# Designing a minibinder against a Fodinibius cupin

The target is the Cupin 2 conserved barrel domain-containing protein from Fodinibius.

Target sequence: MSYGHVKSGDRINLQTLREELEVDTTYALVKTDKMEVIRMALHKGKVVDRHTVDSEISVLCLDGEILFHIDSTAETLTKDDWLYLKEGQPFSYSVKEDTILLVTIVFGERESN

Starting binder: GKEELYEELKRIIRRYQRGELSDEDYDKMMMEARKNIAKNADSSKEAQKVAEEIGKDVGLSSSRTFIIIMFLVAFRPR

A model of the two together, with the target as the first chain:
């Protein structure tokens, strides 16, 4: 059984996203011209070096522990922690425990597929 | 080798950009290509650099490149 994108009006339970069988992969739940919503699965020890993204981003930690570096500060996210990143915000992160995130990216009007 | 896996990703992205793949087919092909990369165990920093290089080569925005980074970095080898 494969997952398709969520249909308009469908309810998604966050616990289902945490506990899906054979779900050690990352996949899109919603993909439109204006936004993408991604269930992201990260193994402990992964590091993404500082970069910027020309979209607004929200990050919800569904489970695990991940450290974001934002400007001169650091924010640890664990279950139920939520983080907003404005367009162009430089950030990096390091995954401290196996982590599952729900990431929403809101594209500007110039950012079509 | 690893280079051929990354070239496969570029080909998939270019086909999508040319309108040759539906959203569903693109997602399936990208998922399979990423699983193949994960089997070869790449470092997250190297995967990020490769994703950024791919984004430059095929002309992706920073937002689309970030999505590629997420998909290449986010795997759970055991």
């Amino acid at each position: 059984m494969s997952y398709g994108h969520v249909k308009s009006g469908d309810r998604i339970n966050l616990q289902t996203l945490r506990e899906e069988l054979e779900v050690d992969t990352t996949y899109a739940l919603v993909k439109t011209d204006k936004m993408e919503v991604i269930r992201m699965a990260l193994h402990k020890g992964k590091v993404v070096d500082r970069h910027t993204v020309d979209s607004e981003i929200s990050v919800l930690c569904l489970d695990g522990e991940i450290l974001f570096h934002i400007d001169s500060t650091a924010e640890t996210l664990t279950k139920d922690d939520w983080l907003y990143l404005k367009e162009g915000q430089p950030f990096s992160y390091s995954v401290k425990e196996d982590t599952i995130l729900l990431v929403t990216i809101v594209f500007g009007e110039r950012e079509s597929n | 080798g690893k280079e051929e896996l990354y070239e496969e990703l570029k080909r998939i992205i270019r086909r999508y950009q040319r309108g040759e793949l539906s959203d569903e087919d693109y997602d399936k092909m990208m998922m399979e290509a990423r699983k193949n990369i994960a089997k070869n165990a790449d470092s997250s920093k190297e995967a990020q650099k490769v994703a950024e290089e791919i984004g430059k080569d095929v002309g992706l925005s920073s937002s689309r490149t970030f999505i590629i980074i997420m998909f290449l970095v986010a795997f759970r080898p055991r």

All structures and binding effects here are computed, and only experiments could confirm them.

## Helix 4 and the target's strands

The first trial, Phe66Val, is predicted to bind far more weakly than the starting design, which remains the current lead. Phe66, in the binder's helix 4, packs against target His51, Val53, Ile57, Phe91 and Ile105. With valine, the binder cannot be placed on the target with confidence. The likely explanation is that a short, branched side chain cannot fill this largely hydrophobic pocket.

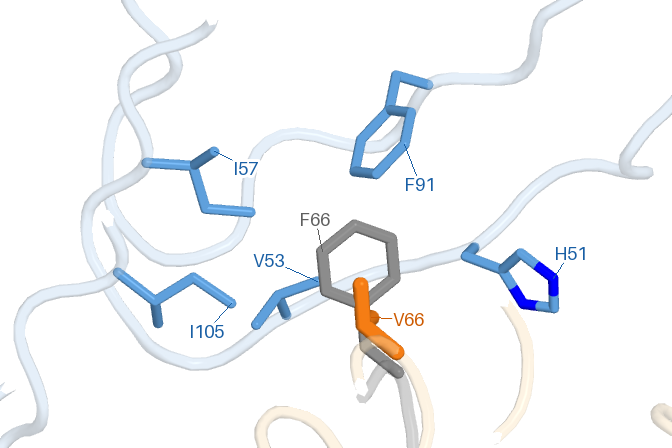
Phe66Val with target His51, Val53, Ile57, Phe91 and Ile105, showing the old side chain in gray, the new in orange and target residues in blue. These views use one predicted model apiece and draw its polar contacts as dashes; the discussion ignores those that don't recur across predictions.

Ala74Phe is predicted to be damaging and is dropped. Near the end of helix 4, the alanine lightly touches target Thr26, Met40, Ala41 and Leu42, whereas the phenylalanine only grazes His43. Binder Ile67, Met70 and Phe71 each lose a packing partner, suggesting that the ring disturbs how the helix sits.

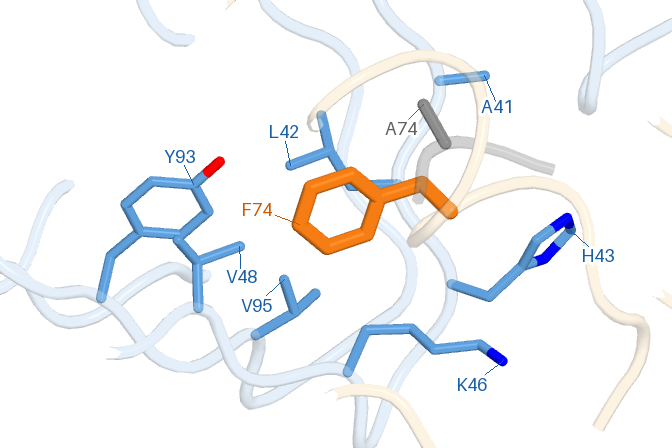
Ala74Phe with target residues including Ala41, Leu42 and His43.

With Met70Trp, the binder is again predicted to bind more weakly, so methionine stays. Met70 in helix 4 lies against target Ile38, Met40 and Val103. Tryptophan gives up Ile38 and reaches target Phe68, Phe91 and Tyr93, but binder Phe71 loses target Thr26 and Tyr27. The rigid indole may win its own contacts at a neighbor's expense.

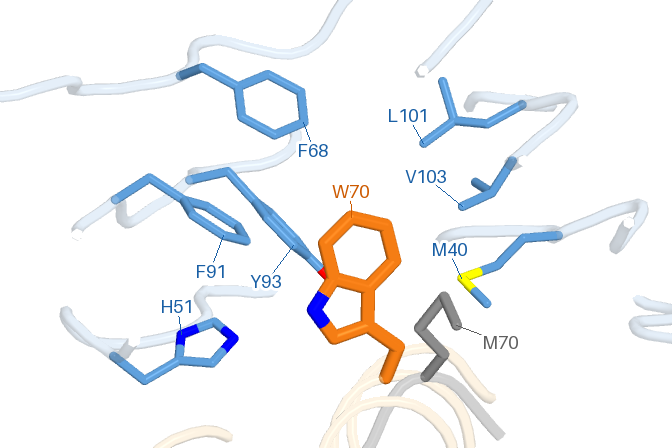
Met70Trp with target residues including Met40, Phe68, Phe91, Tyr93 and Val103.

## Helix 3 and the C-terminal tail

The charge reversal Glu52Lys is predicted to be damaging and is not kept. The glutamate in helix 3 just brushes target His51, and the lysine brushes both His51 and Arg50. A positive charge near that arginine may be unfavorable, though such faint contacts leave the cause uncertain.

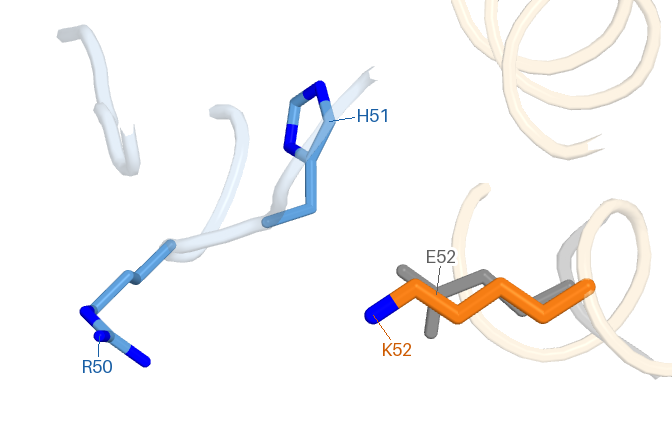
Glu52Lys with target Arg50 and His51.

Arg78His is predicted to be tolerated, with no clear gain, so the current lead stands. Neither side chain at the binder's last position holds a steady contact with the target, which fits the neutral result.

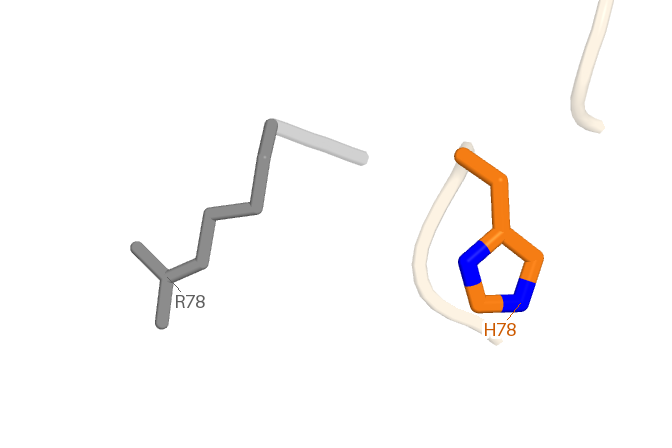
Arg78His, with the old binder overlaid on the new pose and no target residue near enough to draw.

## Packing along helices 3 and 4

Phe71Ser is predicted to bind more weakly and is set aside. The ring in helix 4 covers target Thr26, Tyr27 and Ile38, while serine keeps only a glancing touch on Thr26. Binder Ser44 also loses its hold on target Lys46 and Val47. A small polar group probably leaves this patch uncovered and loosens the wider fit.

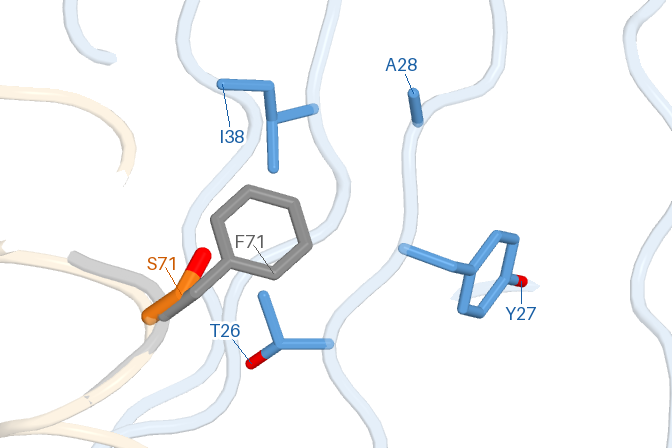
Phe71Ser with target Thr26, Tyr27, Ala28 and Ile38.

The next trial, Gln48Asn, is also predicted to be damaging, and glutamine is retained. From helix 3, Gln48 packs against target Val48 and Asp49 and hydrogen-bonds to the Asp49 backbone. Asparagine bonds to the backbone of target Val47 instead and loses the packing. It offers the same amide on a chain one carbon shorter, so reach appears to matter.

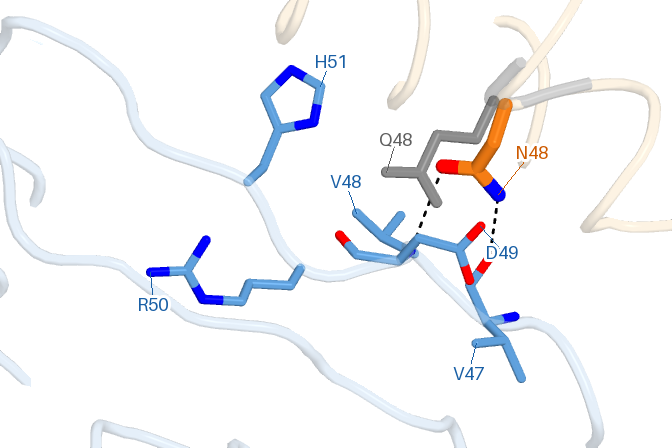
Gln48Asn with target residues including Val47, Val48 and Asp49.

Ala74Val is predicted to bind more weakly, leaving the current lead in place. The valine skims target His43 and Lys46 in place of alanine's partners. As with phenylalanine here, binder Ile67 loses target Phe107, Met70 loses Val103, and Phe71 loses Tyr27. The repeated pattern suggests that even modest extra bulk shifts helix 4.

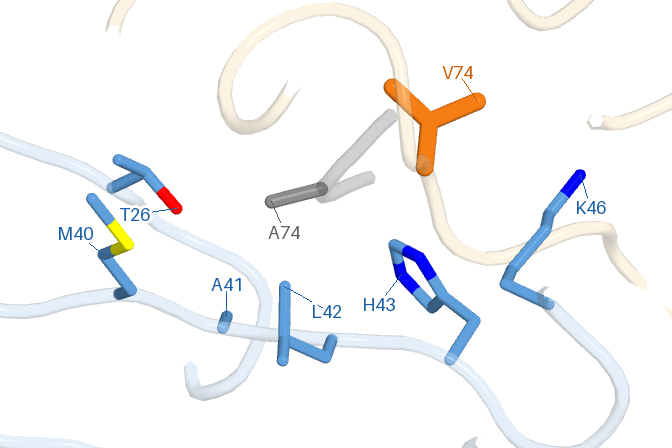
Ala74Val with target residues including Thr26, Met40, His43 and Lys46.

## The edges of the interface

Tyr16Glu is predicted to bind more tightly and becomes the current lead. The tyrosine in helix 1 makes only slight contact with target Lys31 and Asn113, and the glutamate has no steady partner. Elsewhere, the backbone of binder Arg76 gains a hydrogen bond to target Lys46, although this brings two positive side chains close. The benefit may be indirect, since the contacts at position 16 do not explain it.

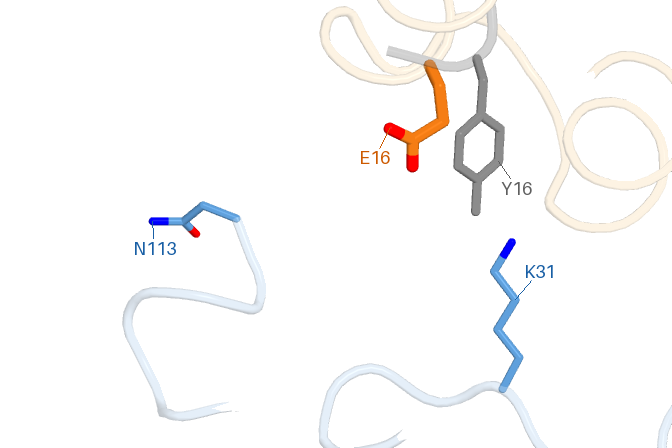
Tyr16Glu with target Lys31 and Asn113.

In the tail, Arg76Lys is predicted to be tolerated but offers no clear advantage, so arginine stays. Both residues hydrogen-bond to target Lys46 through their backbone, which may be why the swap matters little. Lysine avoids the close approach of like charges, without evident benefit.

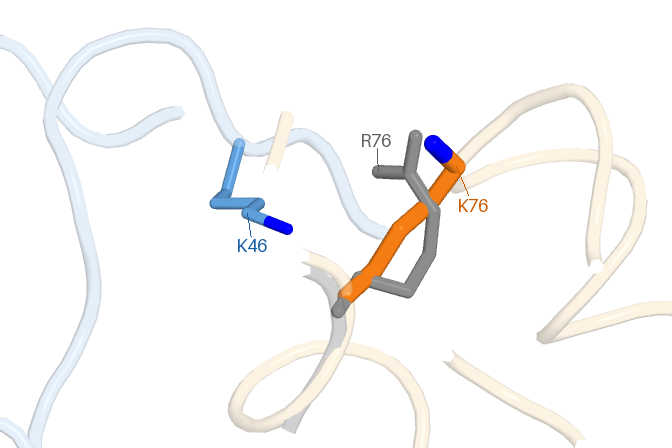
Arg76Lys with target Lys46.

Lys45Arg is predicted to be advantageous and joins Tyr16Glu in the current lead. Before the change, the lysine in helix 3 only grazes target Asp49. Arginine packs against it and forms a salt bridge, while binder Arg76 no longer crowds target Lys46. The longer side chain and broad guanidinium group probably engage the carboxylate more readily.

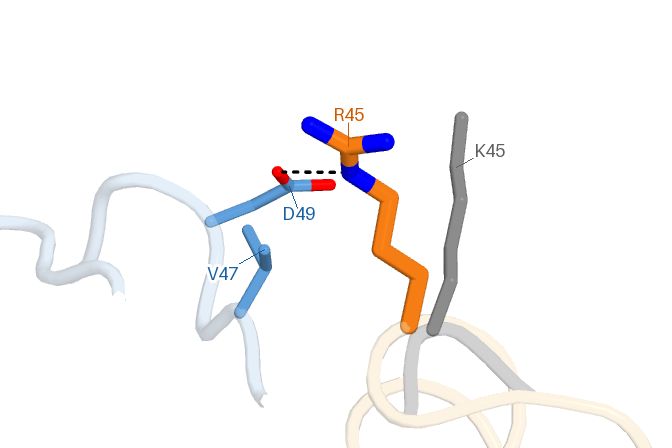
Lys45Arg with target Val47 and Asp49.

## Along the length of helix 4

Tried on the updated current lead, Ala74Phe is predicted to bind far more weakly and is dropped again. Alanine now packs against target Thr26 and Met40, whereas the phenylalanine variant has no reliable modelled placement. This strengthens the inference that the helix lies too close to the target here to admit a larger side chain.

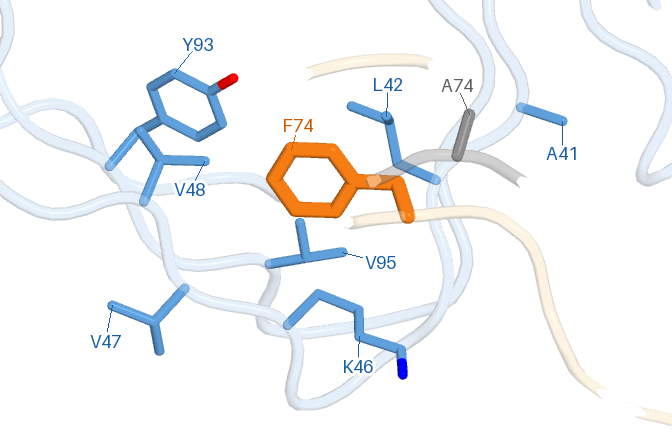
Ala74Phe with target residues including Ala41, Leu42, Lys46 and Tyr93.

Phe75Lys is predicted to be severely damaging and is discarded. Phenylalanine at the end of helix 4 rests on target Thr26. Lysine instead packs against target Ala41, Leu42 and His43, makes a backbone hydrogen bond with Ala41 and forms a salt bridge with Asp98. Meanwhile, binder Arg76 loses its bond to target Lys46. The helix end seems to rearrange, and the attractive new contacts do not make up for it.

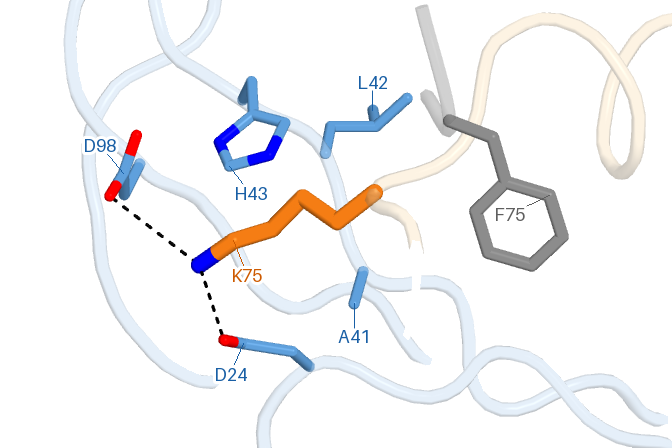
Phe75Lys, with the old binder overlaid on the new pose, beside target residues including Ala41, Leu42, His43 and Asp98.

Phe66Trp is predicted to bind more weakly, so phenylalanine remains. Tryptophan keeps all of phenylalanine's partners and adds target Val103, which binder Met70 loses. New contacts from binder Glu52 and Ile69 to target His51 do not offset the cost. Together with the much larger predicted loss for valine, this suggests a pocket sized for phenylalanine, where overfilling costs less than underfilling.

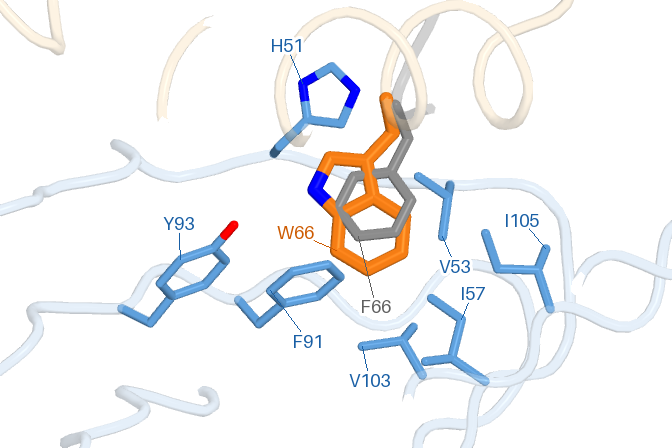
Phe66Trp with target residues including His51, Ile57, Phe91, Val103 and Ile105.

With Arg64Leu, the design is predicted to bind far more weakly, and the change is not kept. Early in helix 4, arginine packs against target Phe107, which leucine hardly reaches. Arginine can lay its long chain and flat charged group along an aromatic ring, so a more hydrophobic residue need not be a better partner. Still, this contact alone may not explain so large a loss.

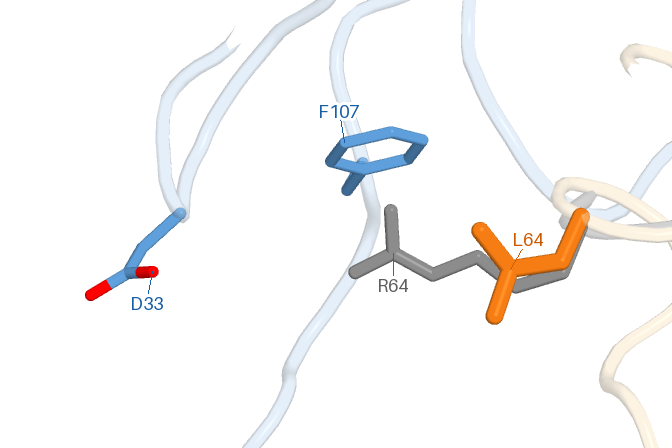
Arg64Leu with target Asp33 and Phe107.

## The polar rim

Ser44Asp is predicted to bind more tightly and is carried into the current lead. The serine in helix 3 packs against target Lys46 and Val47 and hydrogen-bonds to the Val47 backbone. Aspartate preserves these contacts and adds a salt bridge to Lys46, the likely source of the gain. Farther away, binder Arg78 pairs with target Asp98, Arg76 nears target Lys46 again, and Met70 loses target Val103.

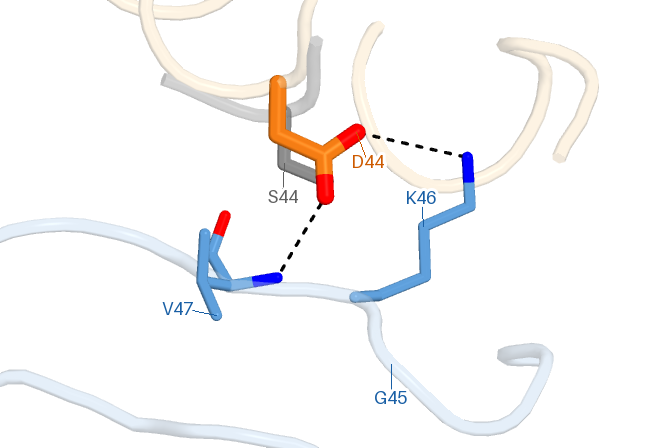
Ser44Asp with target Gly45, Lys46 and Val47.

Arg78Leu is predicted to be tolerated, and the current lead is unchanged. The terminal arginine now packs against and hydrogen-bonds to target His43, besides its salt bridge with Asp98. Leucine gives these up and merely brushes target Lys44 and Lys46. Contacts made by a presumably mobile chain end appear to be worth little.

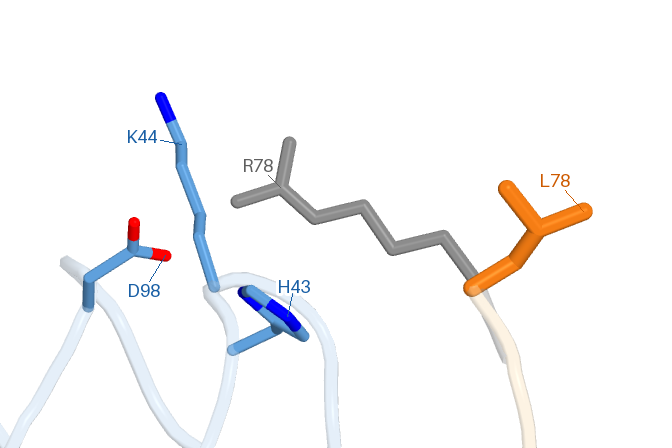
Arg78Leu with target His43, Lys44 and Asp98.

Ser62Asn is predicted to leave binding about the same and is not adopted. Serine at the start of helix 4 hydrogen-bonds to the backbone of target Asp54, while asparagine only skims target residues His51 to Asp54. Binder Ser63 gains hydrogen bonds to the backbones of target Asp54 and Ser55, which may compensate.

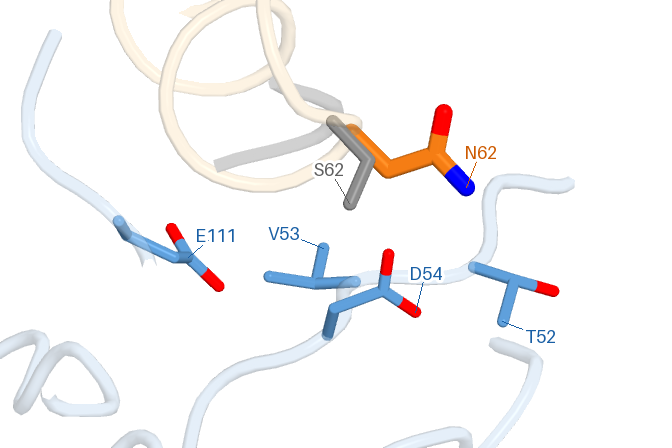
Ser62Asn with target Thr52, Val53, Asp54 and Glu111.

## What this target wants

The best design overall carries Tyr16Glu + Ser44Asp + Lys45Arg. It is predicted to bind far more tightly than the starting design, and its interface is modelled with confidence.

Final binder: GKEELYEELKRIIRREQRGELSDEDYDKMMMEARKNIAKNADSDREAQKVAEEIGKDVGLSSSRTFIIIMFLVAFRPR

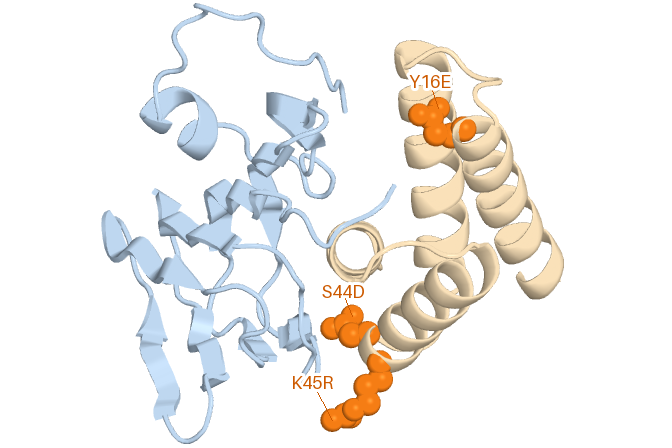
The final complex, with the target in pale blue, the binder in pale orange and side chains that differ from the start as orange spheres.

The predictions favor a closely fitted helix 4. On the binder, that means phenylalanine at 66 for the pocket around target Ile57 and Phe91, flexible methionine at 70 against target Met40, and small alanine at 74. Phenylalanines at 71 and 75 cover the patch around target Thr26, and arginine at 64 lies on target Phe107. Binder Ile67 also packs into this surface, though it is untested.

Along helix 3, the predictions favor complementary charges and sufficient reach: aspartate at 44 for target Lys46, arginine at 45 for target Asp49, and glutamine at 48 for the Asp49 backbone. Glutamate is preferred to tyrosine at binder position 16, for unclear reasons, while positions 62, 76 and 78 accept the substitutions tried.

The predictions argue against extra bulk at binder positions 66, 70 and 74, small replacements for the rings at 66 and 71, a shorter amide at 48, leucine at 64, and lysine at 52 or 75. A new contact is most promising when it leaves the surrounding fit largely intact.